The target is an HPt domain-containing protein from Hyphomicrobiales.

Target sequence: MSQGTASQSATDASASGETADVVSSGGPIDHEHLDRHTFGNPDLAREVLGLFARQAEQLGARLGNAETPEGLVRVVHTLKGSARGVGAWRVVDEAERVEAVLRTEQAADLASLRAALDEARDFIAMTLDAV

Starting antibody Fv, numbered sequentially along its heavy (H:) and light (L:) chains, with unprefixed residues below belonging to the target: VH: QVQLVQSGAEVKKPGASVKVSCKASGYSFTNFYMNWVRQAPGQGLEWMGNIYVGSGTINYNEKFKNRVTMTRDTSTSTVYMELSSLRSEDTAVYYCARTLDKYLQYWGQGTLVTVSS VL: DIVMTQSPDSLAVSLGERATINCKSSQSLLDEEFGENDLTWYQQKPGQPPKLLIYWASSRESGVPDRFSGSGSGTDFTLTISSLQAEDVAVYYCQNSHSEPWTFGGGTKVEIK

Co-folded model of the target and the binder:
């Protein structure tokens, strides 16, 4: 049921170095959405982000392995649902695109979905490491 | 644009065999299962089995295992189902249908096979 | 084999009214790994092949009008047509794909009136 087109810009105009500047707003996770869904509770938000990151790692690995086309639809669908829960809208958009292609049983290019997953995971890791 | 086009109607006598074809287009033929489902006149649907086109691996409904053969020809993008030792109760419309995940997303138009003496 | 039981066998519904079809499986169709049910609904109009309506018990196939909805989990499932249209006259089948052989319900014929 994702709109996909409602995703917010993640453009970052910071001139600072990437490793020193933790992305404090915008980027791979819609913090406003996450805050609403966790009732402004930062401990709950961190727990939900951690759960998503673990699932993204597990299911993301299946995208790279010799999963059959029939198995990929269910994997991609589950990733989409989980990403929607945390406001990872780029993952939602890419998962919707991949799911649509798989339903026509065409070869799906998974690179953009994997990149979106990696981006979200990296952001979450930085966020959770910041005390 | 997925299309499954089946061979024409057949009339057979008991004891004969019938081979129904299903020509696929509009997708990557070798990456999916093709199923065969039949429907006797005025009755429901019965799954006969499937074939994974890439490897040729077949899963038969045990009810038909000794009488049905499923094959494919990747050069013509065609799957075949052959049913031998026909009986009058084999009179049915035979459908091919392509799987996505575990559901039958696209169906052929059906092939009526009539078995009568 | 998983037995699929549909009720009613036939159903007459006035145009614009709700039609409700039930499907019960002899075993749970829930895929524990992904949390989806291996239950599918098909529509078959006279002289036509079946057409996919609902997969995973509640997901609508592309191009299926939103008046069609599926619900249920485990062993009890429902297909609902919220406002019956003339073109919805058909036989509806549920299908198990949780285990082989894949099996279908006996069908529910939906008619106007």
């Amino acid at each position: 049921m994702s709109q996909g087109t409602a995703s917010q810009s993640a453009t970052d105009a910071s001139a600072s170095g990437e490793t020193a500047d933790v992305v404090s707003s915008g980027g791979p996770i819609d913090h406003e959405h996450l805050d609403r869904h966790t009732f402004g509770n930062p401990d709950l938000a961190r727990e939900v982000l951690g759960l998503f990151a673990r699932q993204a790692e597990q299911l993301g690995a299946r995208l790279g392995n010799a999963e059959t086309p029939e198995g990929l639809v269910r994997v991609v669908h589950t990733l989409k649902g989980s990403a929607r829960g945390v406001g990872a809208w780029r993952v939602v958009d890419e998962a919707e695109r991949v799911e649509a292609v798989l339903r026509t049983e065409q070869a799906a290019d998974l690179a953009s979905l994997r990149a979106a997953l990696d981006e979200a995971r990296d952001f979450i890791a930085m966020t959770l490491d910041a005390v | 644009q997925v299309q499954l086009v089946q061979s024409g109607a057949e009339v057979k006598k008991p004891g004969a065999s019938v081979k129904v074809s299903c020509k696929a287009s509009g997708y990557s033929f070798t990456n999916f299962y093709m199923n065969w489902v039949r429907q006797a006149p005025g009755q429901g649907l019965e799954w006969m089995g499937n074939i994974y086109v890439g490897s040729g691996t077949i899963n038969y409904n045990e009810k038909f295992k000794n009488r049905v053969t499923m094959t494919r020809d990747t050069s013509t993008s065609t799957v075949y189902m052959e049913l031998s030792s026909l009986r009058s109760e084999d009179t049915a419309v035979y459908y091919c249908a392509r799987t996505l995940d575990k559901y039958l997303q696209y169906w052929g138009q059906g092939t009526l096979v009539t078995v009568s003496s | 084999d998983i037995v699929m039981t549909q009720s009613p066998d036939s159903l007459a519904v006035s145009l614009g009214e709700r039609a409700t079809i039930n499907c019960k499986s002899s075993q749970s169709l829930l895929d524990e790994e992904f949390g989806e049910n291996d239950l599918t609904w098909y529509q078959q109009k006279p002289g036509q092949p079946p057409k996919l309506l609902i997969y995973w018990a509640s997901s609508r196939e592309s191009g299926v009008p939103d008046r069609f909805s599926g619900s249920g989990s485990g062993t009890d499932f429902t297909l609902t047509i919220s406002s019956l249209q003339a073109e919805d006259v058909a036989v509806y089948y549920c299908q198990n794909s949780h285990s082989e052989p894949w099996t279908f319900g006996g069908g529910t014929k939906v008619e106007i009136k």

All structures and binding outcomes here are computational predictions, and none has been measured.

## Variant 1

With H:N31E and L:E36M, predicted binding is stronger than in the starting design. In CDR-L1, methionine trades a hydrogen bond to His77 for packing against Arg74 and His77, and nearby L:Phe34 gains contact with Arg62. In CDR-H1, H:Glu31 brushes Thr68 and Pro69, where asparagine grazed only Pro69. The added packing may explain the gain, though neither substitution is tested alone. Both are carried forward.

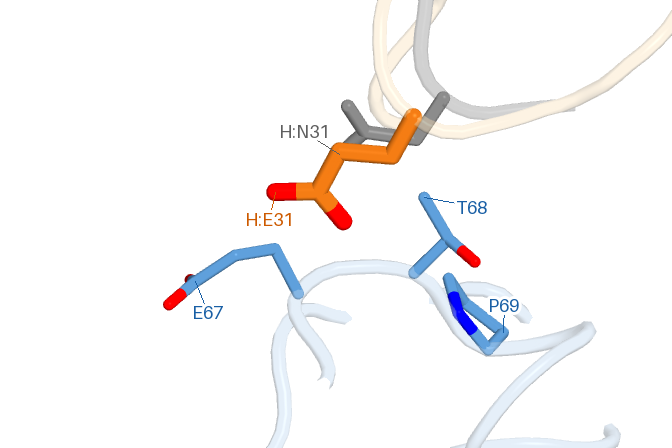
H:N31E beside Glu67, Thr68 and Pro69, with the old side chain gray, the new one orange and target residues blue. Throughout, dashed lines are the polar contacts of just the one model drawn; the text follows the consensus of the predictions, so the two can differ.

## Variant 2

H:T99D with L:E33D ranks lower than the best design so far, variant 1. H:Thr99 in CDR-H3 packs against Glu70, but aspartate does not, perhaps because like charges repel. In CDR-L1, L:Asp33 keeps the charge of glutamate yet loses the salt bridge to Arg62, suggesting that the shorter side chain cannot reach.

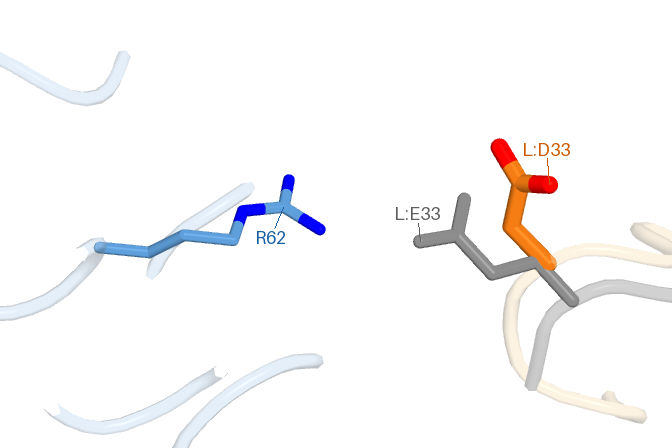
L:E33D near Arg62.

## Variant 3

The pair L:E33Q and L:Y55W is predicted to be deleterious. Glutamine has glutamate's length without its charge, and only skims Leu59 and Arg62. At framework position L:55, tryptophan still packs against Arg103 but lacks tyrosine's hydrogen bond to it. New packing between H:Lys102 and Glu70 apparently does not compensate.

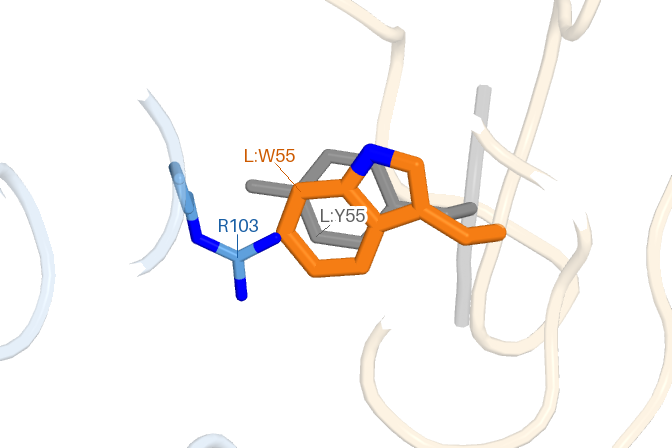
L:Y55W near Arg103.

## Variant 4

The calculation disfavors H:F32I with L:E33P. The ring of H:Phe32 in CDR-H1 rests against Pro69, as aromatic rings often do with proline, whereas branched isoleucine finds no stable contact. L:Pro33 gives up the Arg62 salt bridge, so either loss could be responsible.

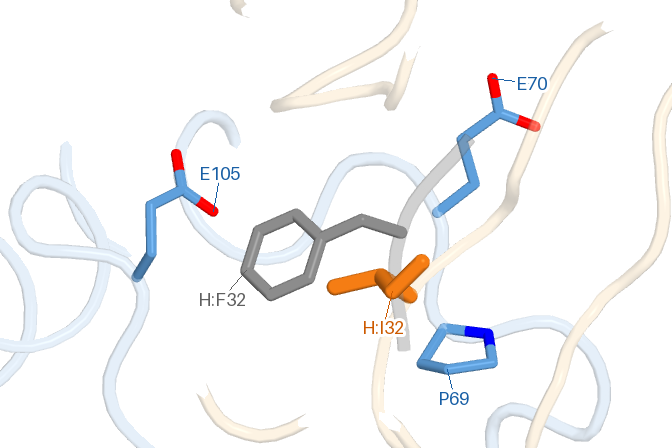
H:F32I near Pro69, Glu70 and Glu105.

## Variant 5

Combining H:Y52E and L:D38W makes the design far less likely to bind, by the model. Beforehand, H:Tyr52 in CDR-H2 packs on Thr68, and L:Asp38 in CDR-L1 forms a salt bridge with Arg74. The variant cannot be placed reliably on the target, so its contacts are unknown. Replacing a small acid with a bulky ring beside arginine is one plausible cause.

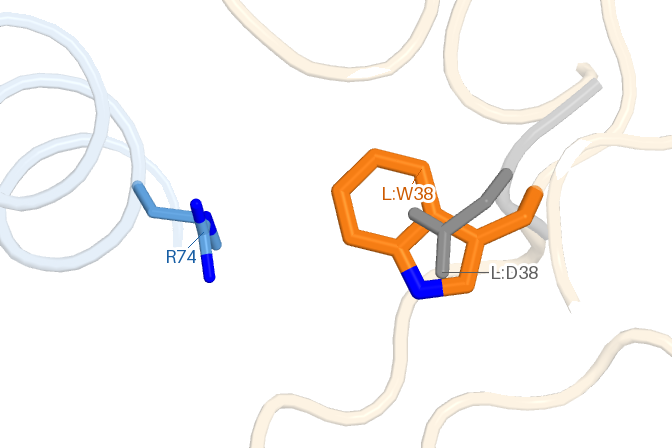
L:D38W and the target's Arg74.

## Variant 6

H:F32P together with L:E33M ranks much lower. Proline loses the Pro69 packing and just brushes Glu105, while uncharged methionine only grazes Arg62. H:Asp101 and H:Lys102 now pack against Glu70, and H:Tyr33 no longer does. Proline's backbone constraint may disturb CDR-H1 beyond the substituted position.

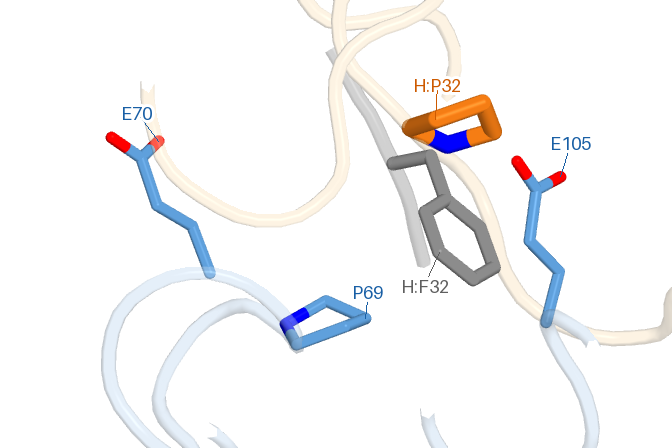
H:F32P near Pro69, Glu70 and Glu105.

## Variant 7

Predicted binding is far weaker with L:D38M and L:Y55W, and no dependable binding arrangement emerges. The substitutions remove the carboxylate that pairs with Arg74 and the hydroxyl-bearing ring that engages Arg103. Variant 3 carries the same tryptophan with a smaller penalty, which points tentatively to L:Asp38 as the greater loss.

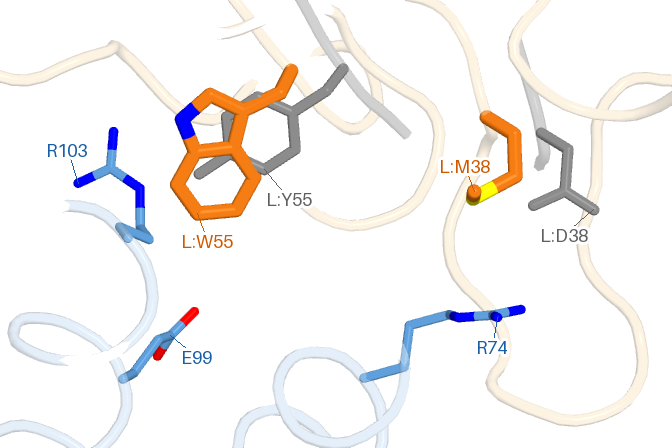
L:D38M and L:Y55W with Arg74, Glu99 and Arg103.

## Variant 8

H:R98Y with L:D38E is strongly disfavored by the calculation. In CDR-H3, tyrosine hydrogen-bonds to the backbone of Arg103, a residue that H:Arg98 only brushes. L:Glu38 keeps the Arg74 salt bridge, but its longer side chain brings negative charge close to Glu70, probably at a cost. Although L:Glu61 gains a salt bridge to Arg103 and H:Asp101 shifts from Val73 to Glu70, packing is lost between H:Tyr33 and Glu70 and between L:Phe34 and Leu59.

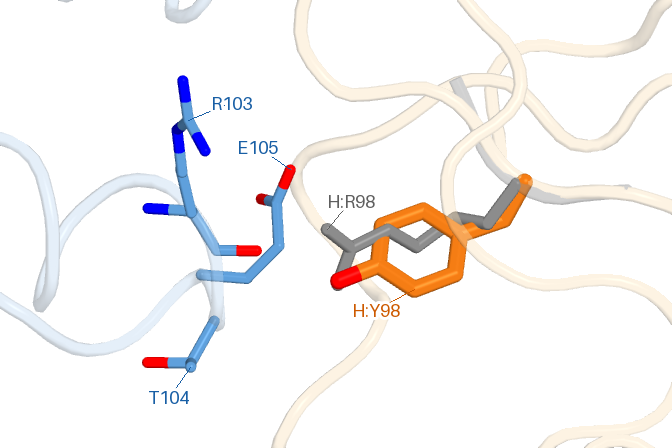
H:R98Y near Arg103, Thr104 and Glu105, with the old binder laid onto the new pose.

## Variant 9

With H:Y27R and L:Y55E, the model rates binding as less likely. H:Tyr27 in CDR-H1 packs against Glu105, whereas arginine makes no lasting contact despite its complementary charge. L:Glu55 and L:Glu61 both form salt bridges with Arg103, but the tyrosine's packing there is gone, as is that of H:Asp101 on Val73. Charge pairing may be a poor substitute for aromatic contact here.

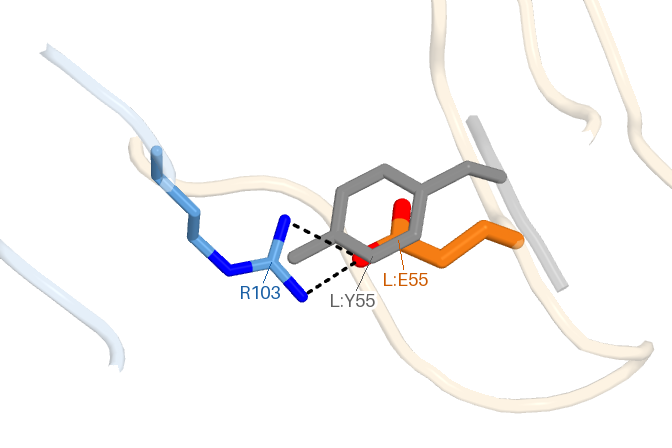
L:Y55E near Arg103.

## Variant 10

H:Y103F and L:Y55D together weaken predicted binding. Both original tyrosines hydrogen-bond to the target's Arg103. Lacking the hydroxyl, H:Phe103 in CDR-H3 makes only glancing contact, while L:Asp55 offers a salt bridge without ring packing. This again suggests that Arg103 is better served by tyrosine than by an acid.

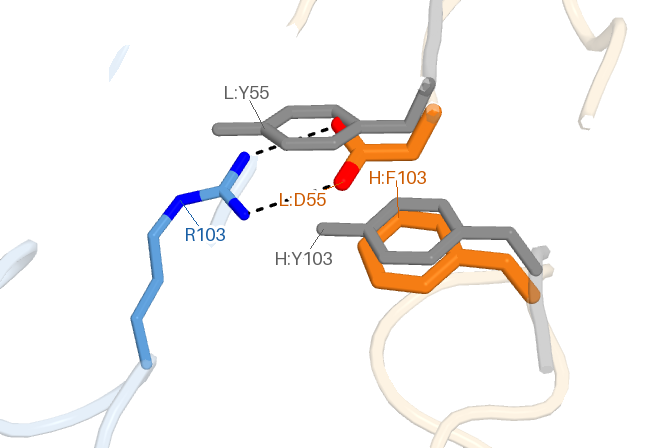
H:Y103F and L:Y55D around the target's Arg103.

## Variant 11

The combination of H:L100E and L:Y55F is predicted to be highly deleterious. H:Leu100 in CDR-H3 normally lies against Val73 and Arg103, and L:Tyr55 hydrogen-bonds to the latter. The model finds no convincing placement for the variant. Putting a charge against nonpolar Val73 could be costly, as could deleting the tyrosine hydroxyl.

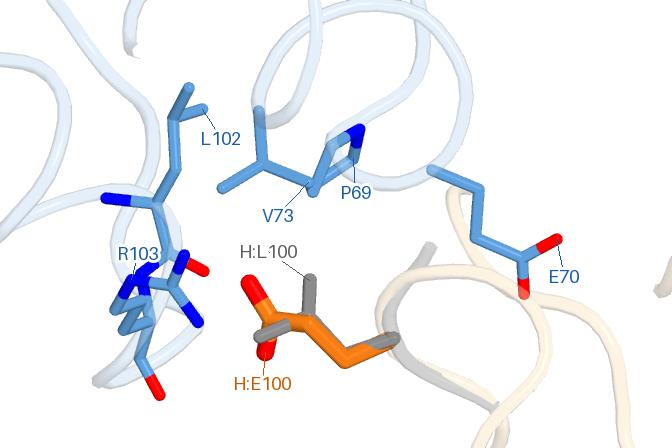
H:L100E near Pro69, Glu70, Val73, Leu102 and Arg103, with the variant laid onto the earlier design's pose.

## Variant 12

H:T99Y with L:D38E ranks far below the best design so far. The complex is too uncertain to show what becomes of the original contacts with Glu70 and Arg74. Tyrosine may be too large for the threonine site. L:D38E also appears in variant 8, so even a modest lengthening of this acid is suspect.

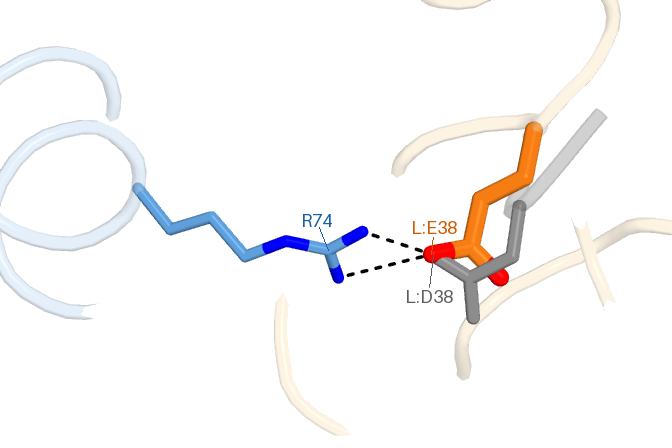
L:D38E and the target's Arg74.

## Variant 13

For H:G26T with H:D101A, predicted binding is much weaker. Position H:26 in CDR-H1 has no stable target contact before or after. In CDR-H3, H:Asp101 packs on Val73 and Arg74 and forms a salt bridge with the arginine, whereas alanine merely skims Glu70 and Arg74. L:Phe34 also loses Leu59 and Thr78, and H:Tyr33 loses Glu70, despite gains by H:Lys102 at Glu70 and H:Tyr106 at the Arg103 backbone. Removing the aspartate is the likelier cause, though replacing glycine could strain the loop.

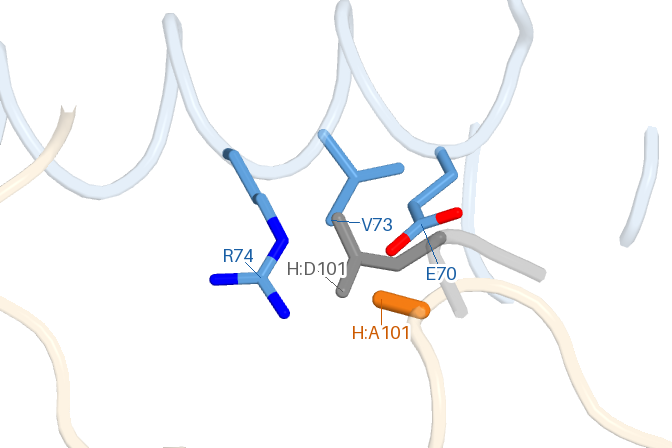
H:D101A near Glu70, Val73 and Arg74.

## Variant 14

H:E31N, a reversion, combined with H:T99S is disfavored by the calculation. Asparagine gives up a light touch on Thr68, and serine, lacking threonine's methyl group, no longer packs against Glu70. H:Asp101 moves from Val73 to Glu70, while H:Leu100 loses Arg103 and L:Phe34 loses Leu59. Small changes thus seem to loosen packing across several loops.

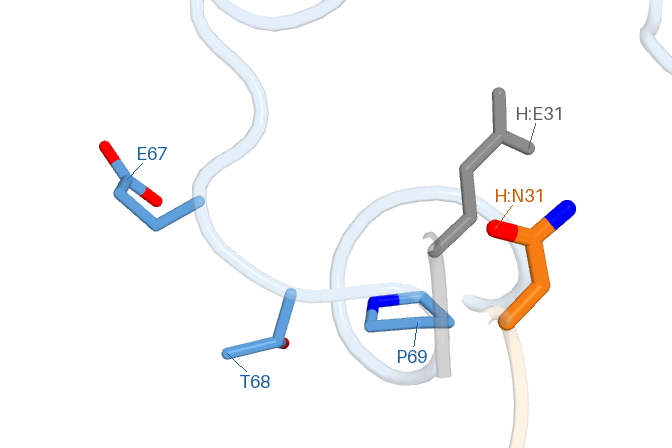
H:E31N beside Glu67, Thr68 and Pro69.

## Variant 15

H:F32Y with H:Q105R is predicted to be beneficial. Tyrosine preserves the ring contact with Pro69, adds packing on Glu70 and hydrogen-bonds to Glu105. In CDR-H3, H:Gln105 only grazes Arg103, but H:Arg105 hydrogen-bonds to its backbone and forms a salt bridge with the target's Glu105. These gains appear to outweigh the lost packing of H:Leu100 on Arg103 and H:Asp101 on Val73. Their separate contributions are unknown, and both substitutions are carried forward.

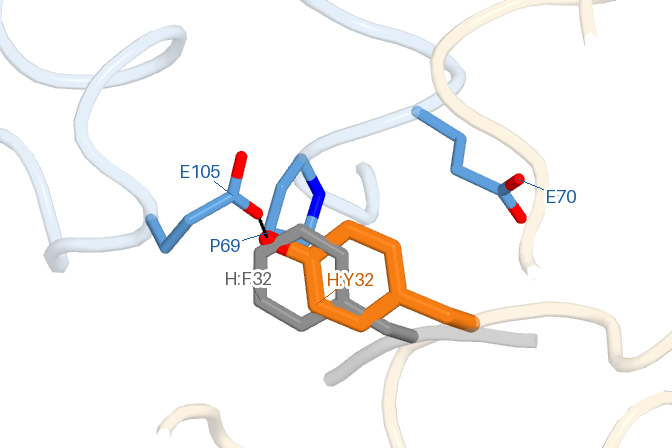
H:F32Y near Pro69, Glu70 and Glu105.

## Variant 16

Adding H:S28T and H:T99S to variant 15 makes predicted binding far weaker. Position H:28 in CDR-H1 stays clear of the target, while H:Ser99 again fails to pack on Glu70. The antibody shifts: H:Tyr52 and H:Leu100 replace H:Glu31 and H:Tyr32 against Pro69, and H:Tyr32 replaces H:Val2 in packing on Glu105. The threonine methyl at H:99 may help hold the binder in position, although serine is never tested alone.

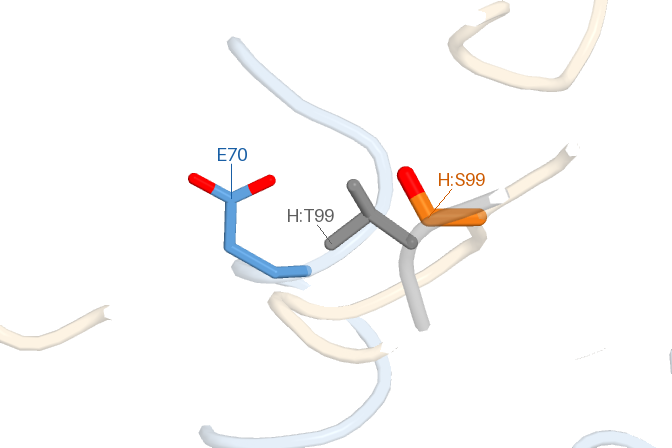
H:T99S near Glu70.

## What the target favors

The best design overall is variant 15, carrying H:N31E, H:F32Y, H:Q105R and L:E36M. It ranks far higher than the starting design, and its predicted interface is moderately confident.

Final sequence: VH: QVQLVQSGAEVKKPGASVKVSCKASGYSFTEYYMNWVRQAPGQGLEWMGNIYVGSGTINYNEKFKNRVTMTRDTSTSTVYMELSSLRSEDTAVYYCARTLDKYLRYWGQGTLVTVSS VL: DIVMTQSPDSLAVSLGERATINCKSSQSLLDEEFGMNDLTWYQQKPGQPPKLLIYWASSRESGVPDRFSGSGSGTDFTLTISSLQAEDVAVYYCQNSHSEPWTFGGGTKVEIK

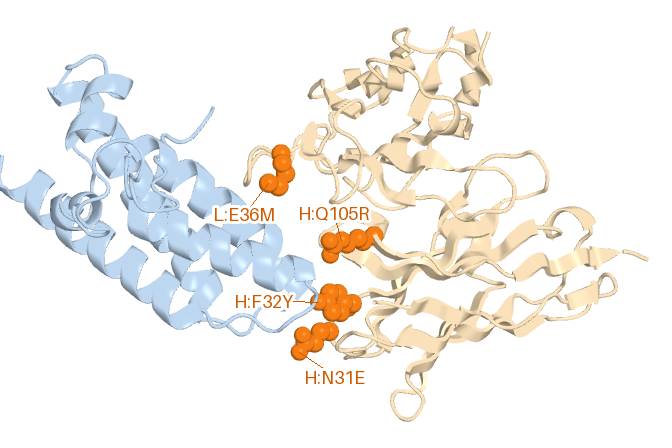
The final complex, with the target pale blue, the binder pale orange and side chains that differ from the start as orange spheres.

Because the substitutions come in pairs, preferences at single positions remain inferences. The predictions favor acids of suitable length opposite the target's helical arginines: aspartates at L:31, L:38 and H:101 for Arg74, and glutamate at L:33 for Arg62. Arg103 appears to prefer tyrosines at L:55 and H:103, while the loop residue Glu105 is well matched by arginines at H:98 and H:105 and tyrosines at H:32 and H:106.

Packing completes the modelled interface. An aromatic ring at H:32 covers Pro69, compact H:Thr99 meets Glu70 and hydrophobic H:Leu100 meets Val73. L:Phe34, L:Met36 and L:Trp56 lie against Arg74 and, between them, the surrounding helical surface.

The calculations argue against neutralizing the acids at L:33, L:38 and H:101, resizing those at L:33 and L:38, replacing the tyrosines around Arg103 or the ring at H:32, changing H:Thr99, or placing new negative charge against Glu70 or Val73. They favor keeping the established salt bridges while adding packing and polar contacts around them.